The starting design is a nanobody set against a bacterial acylphosphatase.

Target: MPTRKFEVKGRVQGVGFRWFTRTQAINLGLSGTTRNMLNGDVEVVLEGSDKDLAKMKSLLKKGPPSSRVDEVDSREVKEDLGLGFEILPTSSE

Starting nanobody: QVQLVESGGGLVQPGGSLRLSCVDSRSLLKHGEMNWYRQAPGKERELVAALFTNGIADYADSVKGRFTISRDNAKNTVYLQMRDLKPEDTAVYYCNLELFWPGLESPWGQGTQVTVSS

The predicted pose of the binder on its target:
């Protein structure tokens, strides 16, 4: 199954975005990770079917109630993801 | 109800030091990521330091080597030790605890002012 990296831009940190993302990924049975980035973005990496990844992108564009999502960029990546979904430490890269 | 309280700001000369404190009245530090943000007049709020549940920390390039984030879980307090302060560090500093826990948010407080000036 493909793996995609999403870069979520806007007022998206400090608003519960990573918990929101984890909840949606678990509900769809997707493996992946999320973390805050020092540039102000939220990063999400997901492995799943194209259909499920498109559904997740739509959910990320909406975000949790306290957020304002300005843009969601995505690209296919080669990353080894474990089973389940994990919130990772904030990173510069 | 106030959930996070920042303190320790003030006026300091270039090259000086300050230690900011952030007290979490709900005792939830181990359940999320603690962050320090700053906002200078006319600028967007920027993330300067983060401390994850397992103790991993990271810093903006502009403060690496000068700032250290730490916590004391027994006191429900997160610290930002700032050394070698520069005029560009002048800002209001906010702490934020982003919880990995359903139904809880950390409101943004009023922050603590840091002014670096001769």
């Amino acid at each position: 199954m493909p793996t995609r990296k999403f870069e979520v831009k806007g007022r998206v940190q400090g608003v519960g975005f990573r918990w929101f993302t984890r909840t949606q990924a678990i509900n769809l049975g997707l493996s992946g990770t999320t973390r805050n980035m020092l540039n102000g973005d939220v990063e999400v990496v997901l492995e799943g079917s194209d259909k499920d990844l498109a559904k997740m992108k739509s959910l990320l564009k909406k975000g949790p109630p306290s957020s304002r999502v300005d843009e969601v960029d995505s690209r296919e990546v080669k990353e080894d993801l474990g089973l389940g979904f994990e919130i990772l430490p904030t990173s510069s890269e | 109800q106030v959930q996070l309280v920042e303190s320790g700001g003030g006026l300091v000369q270039p090259g000086g030091s300050l230690r900011l404190s952030c007290v979490d009245s709900r005792s939830l530090l181990k359940h999320g990521e603690m962050n320090w943000y700053r906002q200078a007049p006319g600028k967007e709020r920027e993330l300067v330091a983060a401390l994850f549940t397992n103790g991993i920390a990271d810093y903006a390039d502009s403060v690496k080597g000068r700032f250290t984030i730490s916590r004391d879980n027994a006191k429900n307090t997160v610290y930002l030790q700032m050394r070698d302060l520069k005029p560009e560090d002048t800002a209001v500093y906010y702490c934020n605890l982003e919880l990995f826990w359903p139904g809880l948010e950390s409101p943004w407080g009023q922050g603590t002012q840091v002014t670096v000036s001769s």

In this document, every structure and outcome is computed, and none is measured. Residues are numbered sequentially along each chain, not by an antibody scheme.

The nanobody's CDR3 lies against the target's Q13 to G16 loop and the helix that follows, including R18 and W19. CDR2 covers the target's I87 to T90 stretch and L38, while CDR1 reaches R18 and T90. From the framework, Y37, L47 and W108 meet the target's Q13, L38 and G14, respectively. Each candidate makes one swap in the running best, initially this design.

## Candidate 1

What happens with E to Y at position 98, in CDR3?

It underperforms badly in silico and is dropped. The binder's E98 hydrogen-bonds to the target's N36 and the backbone of G14, G16 and F17, and forms a salt bridge with R18. With tyrosine, no reliable pose emerges. A bulky, neutral ring probably cannot replace a carboxylate in this nest of hydrogen-bond donors.

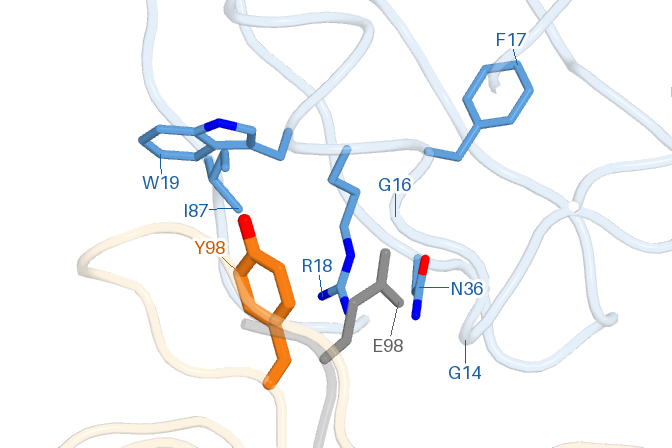
E to Y at position 98 near G14, G16, F17 and R18, with the old side chain gray, the new one orange and target residues blue. These views use one predicted model apiece and draw its polar contacts as dashes; only those that persist from model to model count as bonds in the text.

## Candidate 2

How does D to S at position 58, in CDR2, fare?

It outperforms the start in silico and becomes the running best. Aspartate touches the target's L38 and hydrogen-bonds to the S92 backbone; serine instead sits against T90 and bonds to its backbone. A small, neutral hydroxyl may fit here more easily. The gain comes even though the binder's E33 loses its packing against T90, and E98 its bond to N36.

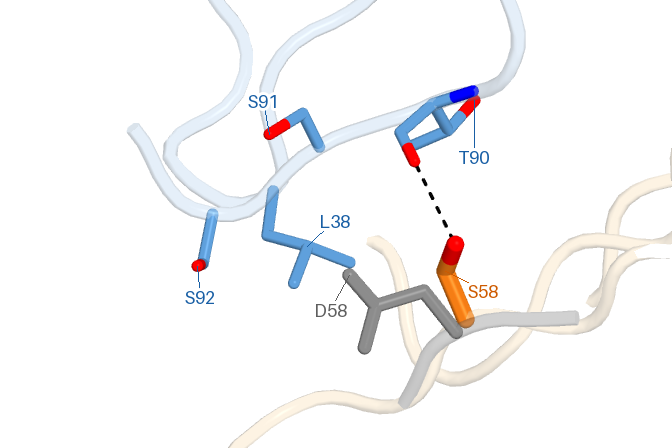
D to S at position 58, with target residues L38, T90 and S92.

## Candidate 3

What follows from F to P at position 100, in CDR3?

The candidate falls far below the running best in silico. The binder's F100 rests against the target's R18, W19 and I87, and with proline the complex cannot be placed with confidence. Proline removes the aromatic surface and restricts the backbone, and either could be responsible.

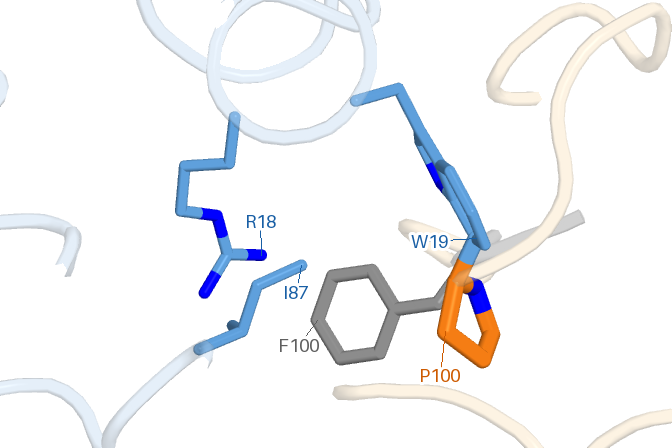
F to P at position 100, with target residues R18, W19 and I87.

## Candidate 4

What does S to H at position 58 do?

It underperforms by a wide margin in silico. Serine's backbone bond and close fit with the target's T90 give way to an uncertain pose. Histidine can also hydrogen-bond, but its ring may be too large for the space.

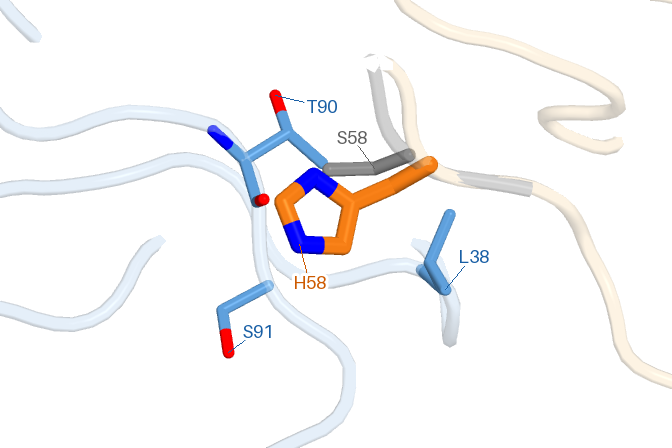
S to H at position 58, with target residues L38, T90 and S91.

## Candidate 5

How about F to G at position 100?

This swap heavily underperforms in silico, again without a dependable pose. Glycine frees the backbone where proline constrains it, yet the result is alike. The loss they share, a ring bridging the target's R18, W19 and I87, is the likelier cause.

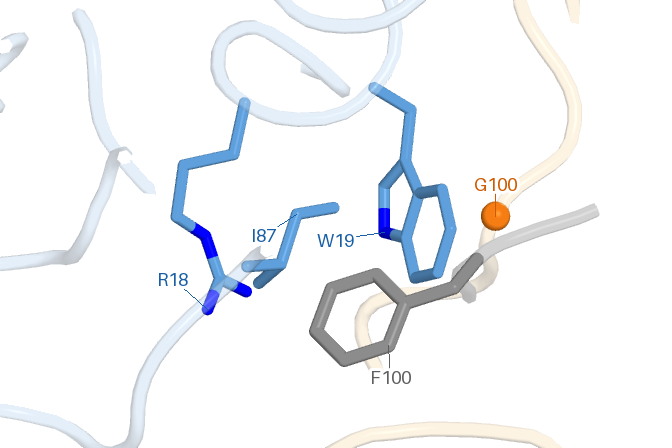
F to G at position 100, with target residues R18, W19 and I87.

## Candidate 6

Where does E to L at position 33, in CDR1, lead?

It leads to severe underperformance in silico. The binder's E33 forms a salt bridge with the target's R18 and hydrogen-bonds to both the side chain and backbone of T90. Leucine can do none of this, which may be why no trustworthy pose is found.

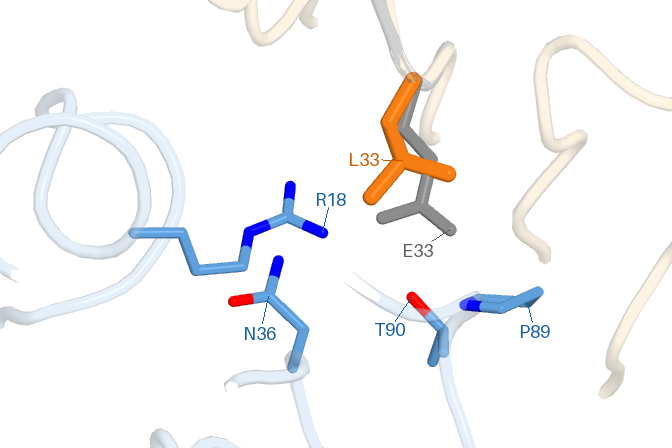
E to L at position 33, with the variant laid onto the earlier pose near target residues R18 and T90.

## Candidate 7

What comes of L to Y at position 104, in CDR3?

The candidate outperforms the running best in silico and replaces it, retaining S58. Leucine has no steady contact with the target, whereas tyrosine lies against W19, F20, P64 and P65. Aromatic and proline rings are good partners for its flat face. Nearby, the backbone of the binder's W101 gains a hydrogen bond to the target's W19, and the binder's S106 settles against G14 and V15, so the benefit may extend along the loop.

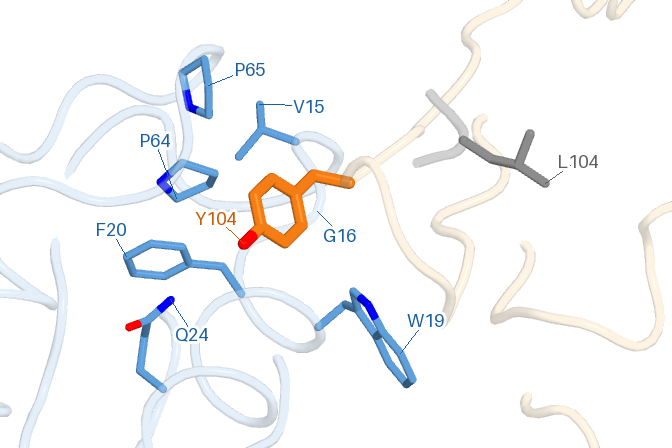
L to Y at position 104, with the old binder laid onto the new pose near target residues W19, F20, P64 and P65.

## Candidate 8

What is the effect of N to H at position 96, in CDR3?

In silico, it underperforms sharply. Asparagine only grazes the target's G14, and histidine presses against it. However, the binder's E98 loses its packing with G14 and G16 and its bond to the F17 backbone. The new contact seems to displace more valuable ones.

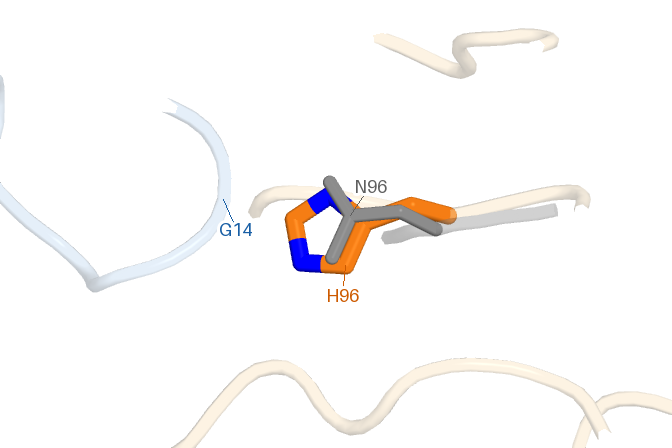
N to H at position 96, with target residue G14.

## Candidate 9

How does I to V at position 56, in CDR2, compare?

It runs about level in silico, so the running best keeps isoleucine. Both side chains rest on the target's P89, suggesting that isoleucine's extra carbon adds little.

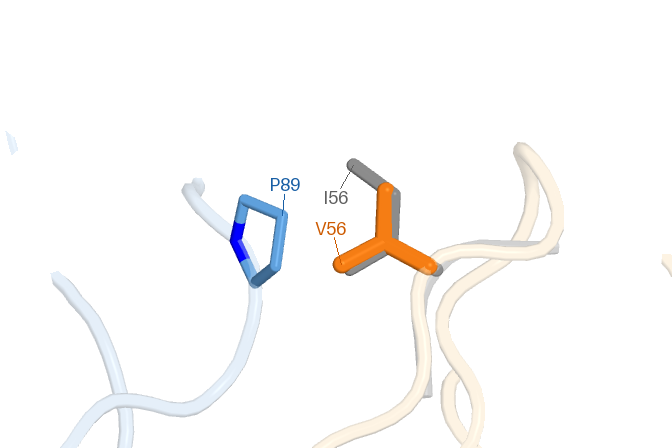
I to V at position 56, with target residue P89.

## Candidate 10

What happens with N to L at position 96?

It trails the running best by a long way in silico. Leucine makes fuller contact with the target's G14, and the binder's E105 gains contacts with G14 and V15. Meanwhile, the binder's E98 loses its bonds to the G14 and G16 backbone. As with histidine, filling this spot appears to unseat E98.

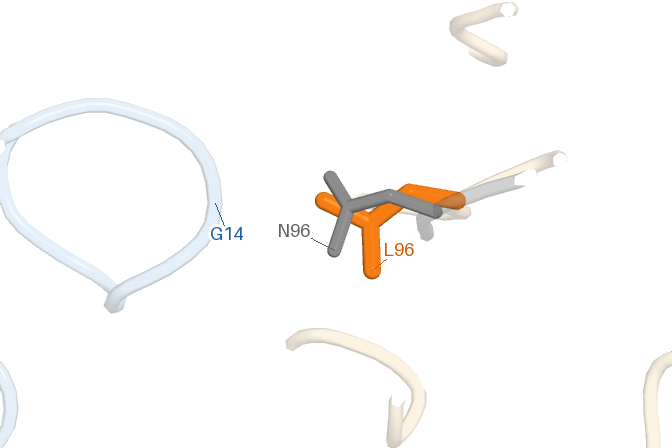
N to L at position 96, with target residue G14.

## Candidate 11

How does I to W at position 56 turn out?

The swap greatly underperforms in silico. Tryptophan still meets the target's P89, but the binder's W101 loses its backbone bond to W19, and Y104 loses touch with P65. The large ring may shift the whole nanobody enough to disturb CDR3.

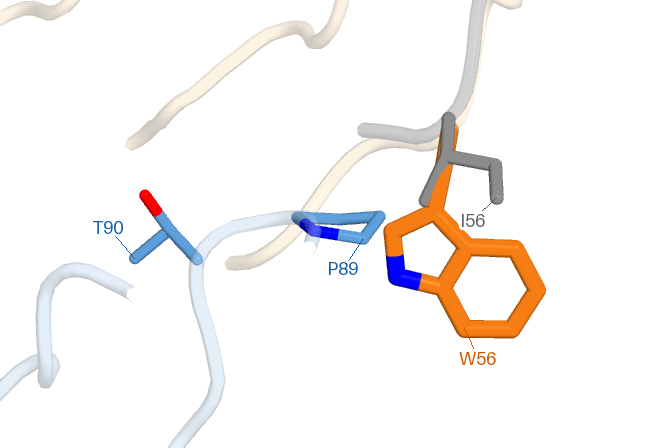
I to W at position 56, with target residues P89 and T90.

## Candidate 12

What about W to L at position 101, in CDR3?

Performance in silico is essentially unchanged, and tryptophan stays. The backbone bond to the target's W19 fades to a slight touch. The binder's Y104 also loses contact with the target's F20, and S106 with V15 and G16. The contacts do not explain why these losses cost so little.

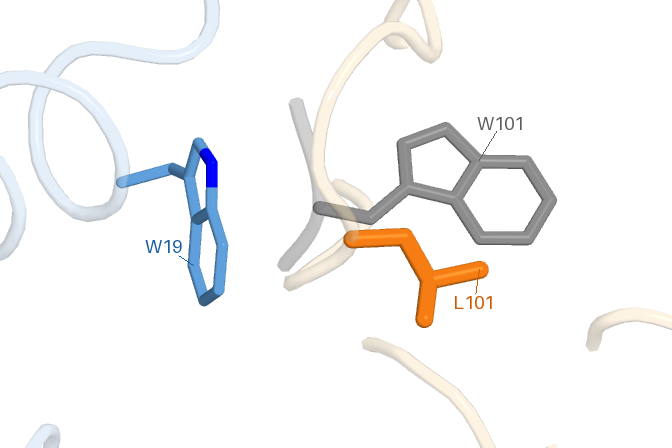
W to L at position 101, with target residue W19.

## Candidate 13

What results from L to F at position 99, in CDR3?

It underperforms in silico and is set aside. Both side chains merely brush the target's W19, so the larger ring adds no contact, and the interface offers no clear reason for the decline.

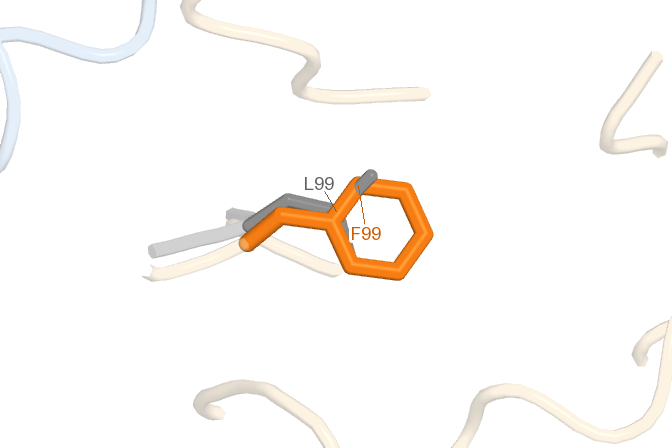
L to F at position 99, with no target residue close enough to be drawn.

## Candidate 14

How does F to R at position 52, in CDR2, perform?

It lands far behind the running best in silico. Phenylalanine covers the target's I87, L88 and P89. Arginine keeps the latter two and hydrogen-bonds to the I87 backbone, but the binder's E33 loses its bond to the T90 backbone. A flexible, charged chain is probably a poor cover for this hydrophobic stretch.

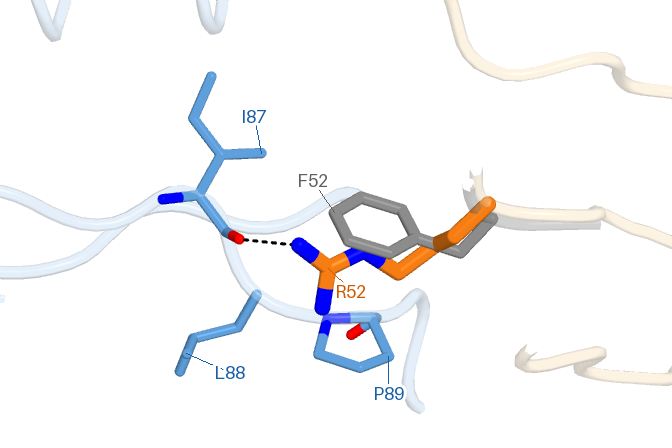
F to R at position 52, with target residues I87, L88 and P89.

## Candidate 15

What does P to R at position 102, in CDR3, bring?

It brings a steep drop in silico. Proline nestles against the target's W19, which arginine hardly reaches. The binder's E98 loses its bonds to the G14 and G16 backbone, while E105 moves in against G14, V15 and G16. This suggests that the loop rearranges without proline.

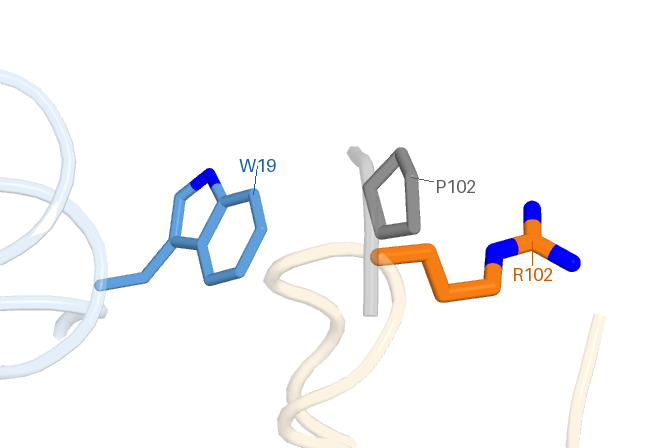
P to R at position 102, with the old binder laid onto the new pose near target residue W19.

## Candidate 16

And what of P to V at position 102?

Valine also underperforms drastically in silico. Contact with the target's W19 dwindles, and the binder's E98 again loses its bonds to G14 and G16 as E105 moves in. Since a small, neutral residue behaves like arginine, the likely cause is the loss of proline's loop-shaping ring.

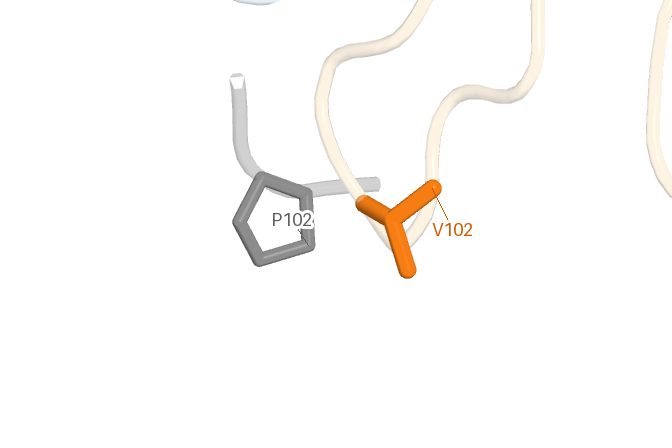
P to V at position 102, with the old binder laid onto the new pose and no target residue close enough to be drawn.

## Candidate 17

Where does N to Y at position 96 leave the design?

It leaves it far below the running best in silico. Tyrosine lies against the target's G14 and hydrogen-bonds to its backbone, but the binder's E98 loses its packing with G14 and G16 and its bond to G16. Histidine, leucine and tyrosine differ in chemistry, yet each is bulkier than asparagine and seems to crowd E98 out of position.

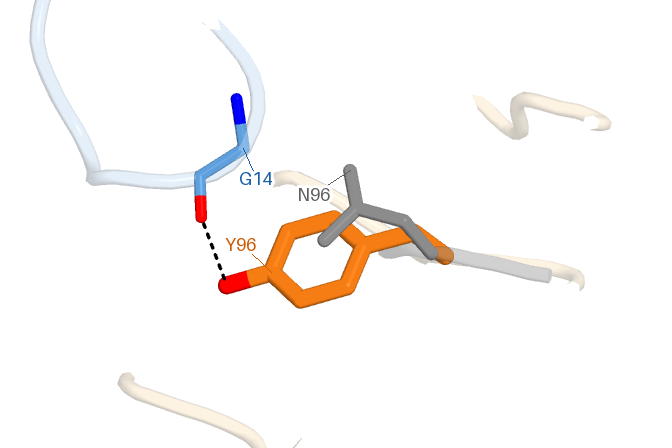
N to Y at position 96, with target residue G14.

## Candidate 18

What follows from E to A at position 33?

The candidate underperforms heavily in silico, and its pose is unresolved. Alanine cannot supply the salt bridge to the target's R18 or the hydrogen bonds to T90. With small and large nonpolar residues faring alike, the missing carboxylate is a better explanation than crowding.

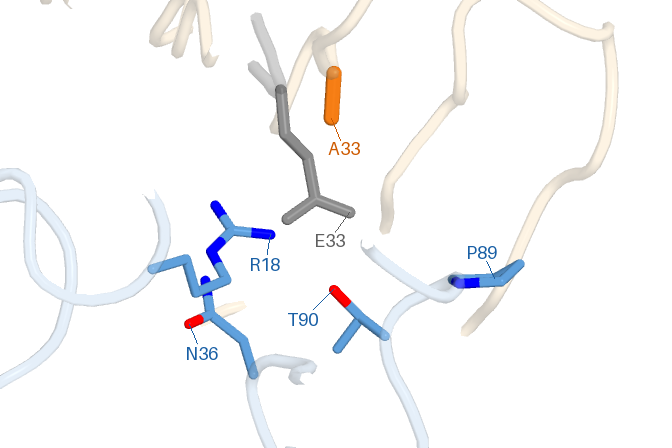
E to A at position 33, with target residues R18 and T90.

## Candidate 19

How does S to G at position 58 fare?

In silico, it falls well short, by a large margin. Glycine gives up the contacts with the target's T90 and only skims L38. Farther off, the binder's E98 loses contacts with G16 and F17, and W101 its bond to W19. Smallness alone seems insufficient, and serine's hydroxyl probably helps hold the pose.

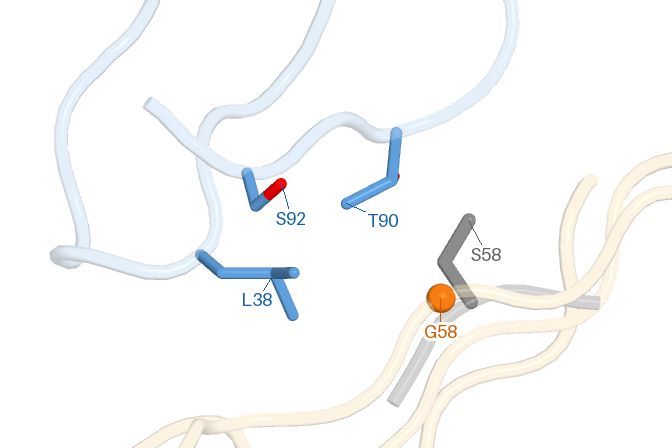
S to G at position 58, with target residues L38, T90 and S92.

## What the target wants

The overall best is candidate 7, carrying D to S at position 58 and L to Y at position 104. It far outperforms the start in silico, with a confidently predicted interface.

Final nanobody: QVQLVESGGGLVQPGGSLRLSCVDSRSLLKHGEMNWYRQAPGKERELVAALFTNGIASYADSVKGRFTISRDNAKNTVYLQMRDLKPEDTAVYYCNLELFWPGYESPWGQGTQVTVSS

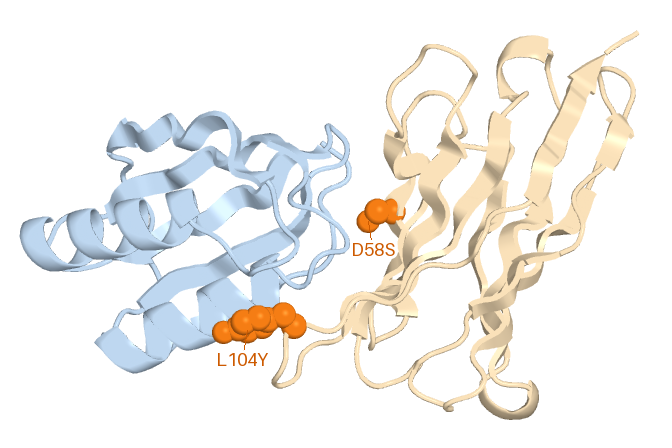
The final complex, with the target pale blue, the binder pale orange and the side chains that differ from the start as orange spheres.

The predictions favor glutamates at binder positions 33 and 98. Both pair with the target's R18, with E33 also bonding to T90 and E98 to the backbone of G14, G16 and F17. They favor aromatic rings on the target's nonpolar surfaces: F52 over I87 to P89, F100 against R18, W19 and I87, and Y104 against W19, F20, P64 and P65.

Around these, the modelled interface prefers serine at binder position 58, proline at 102, asparagine at 96 and leucine over phenylalanine at 99. Position 56 accepts isoleucine or valine, and 101 tryptophan or leucine.

The predictions argue against removing either carboxylate or the ring at 100, putting arginine at 52, replacing the proline at 102, or adding bulk at 56, 58 or 96. Above all, they disfavor new contacts that come at the expense of E98's hold on the target's backbone.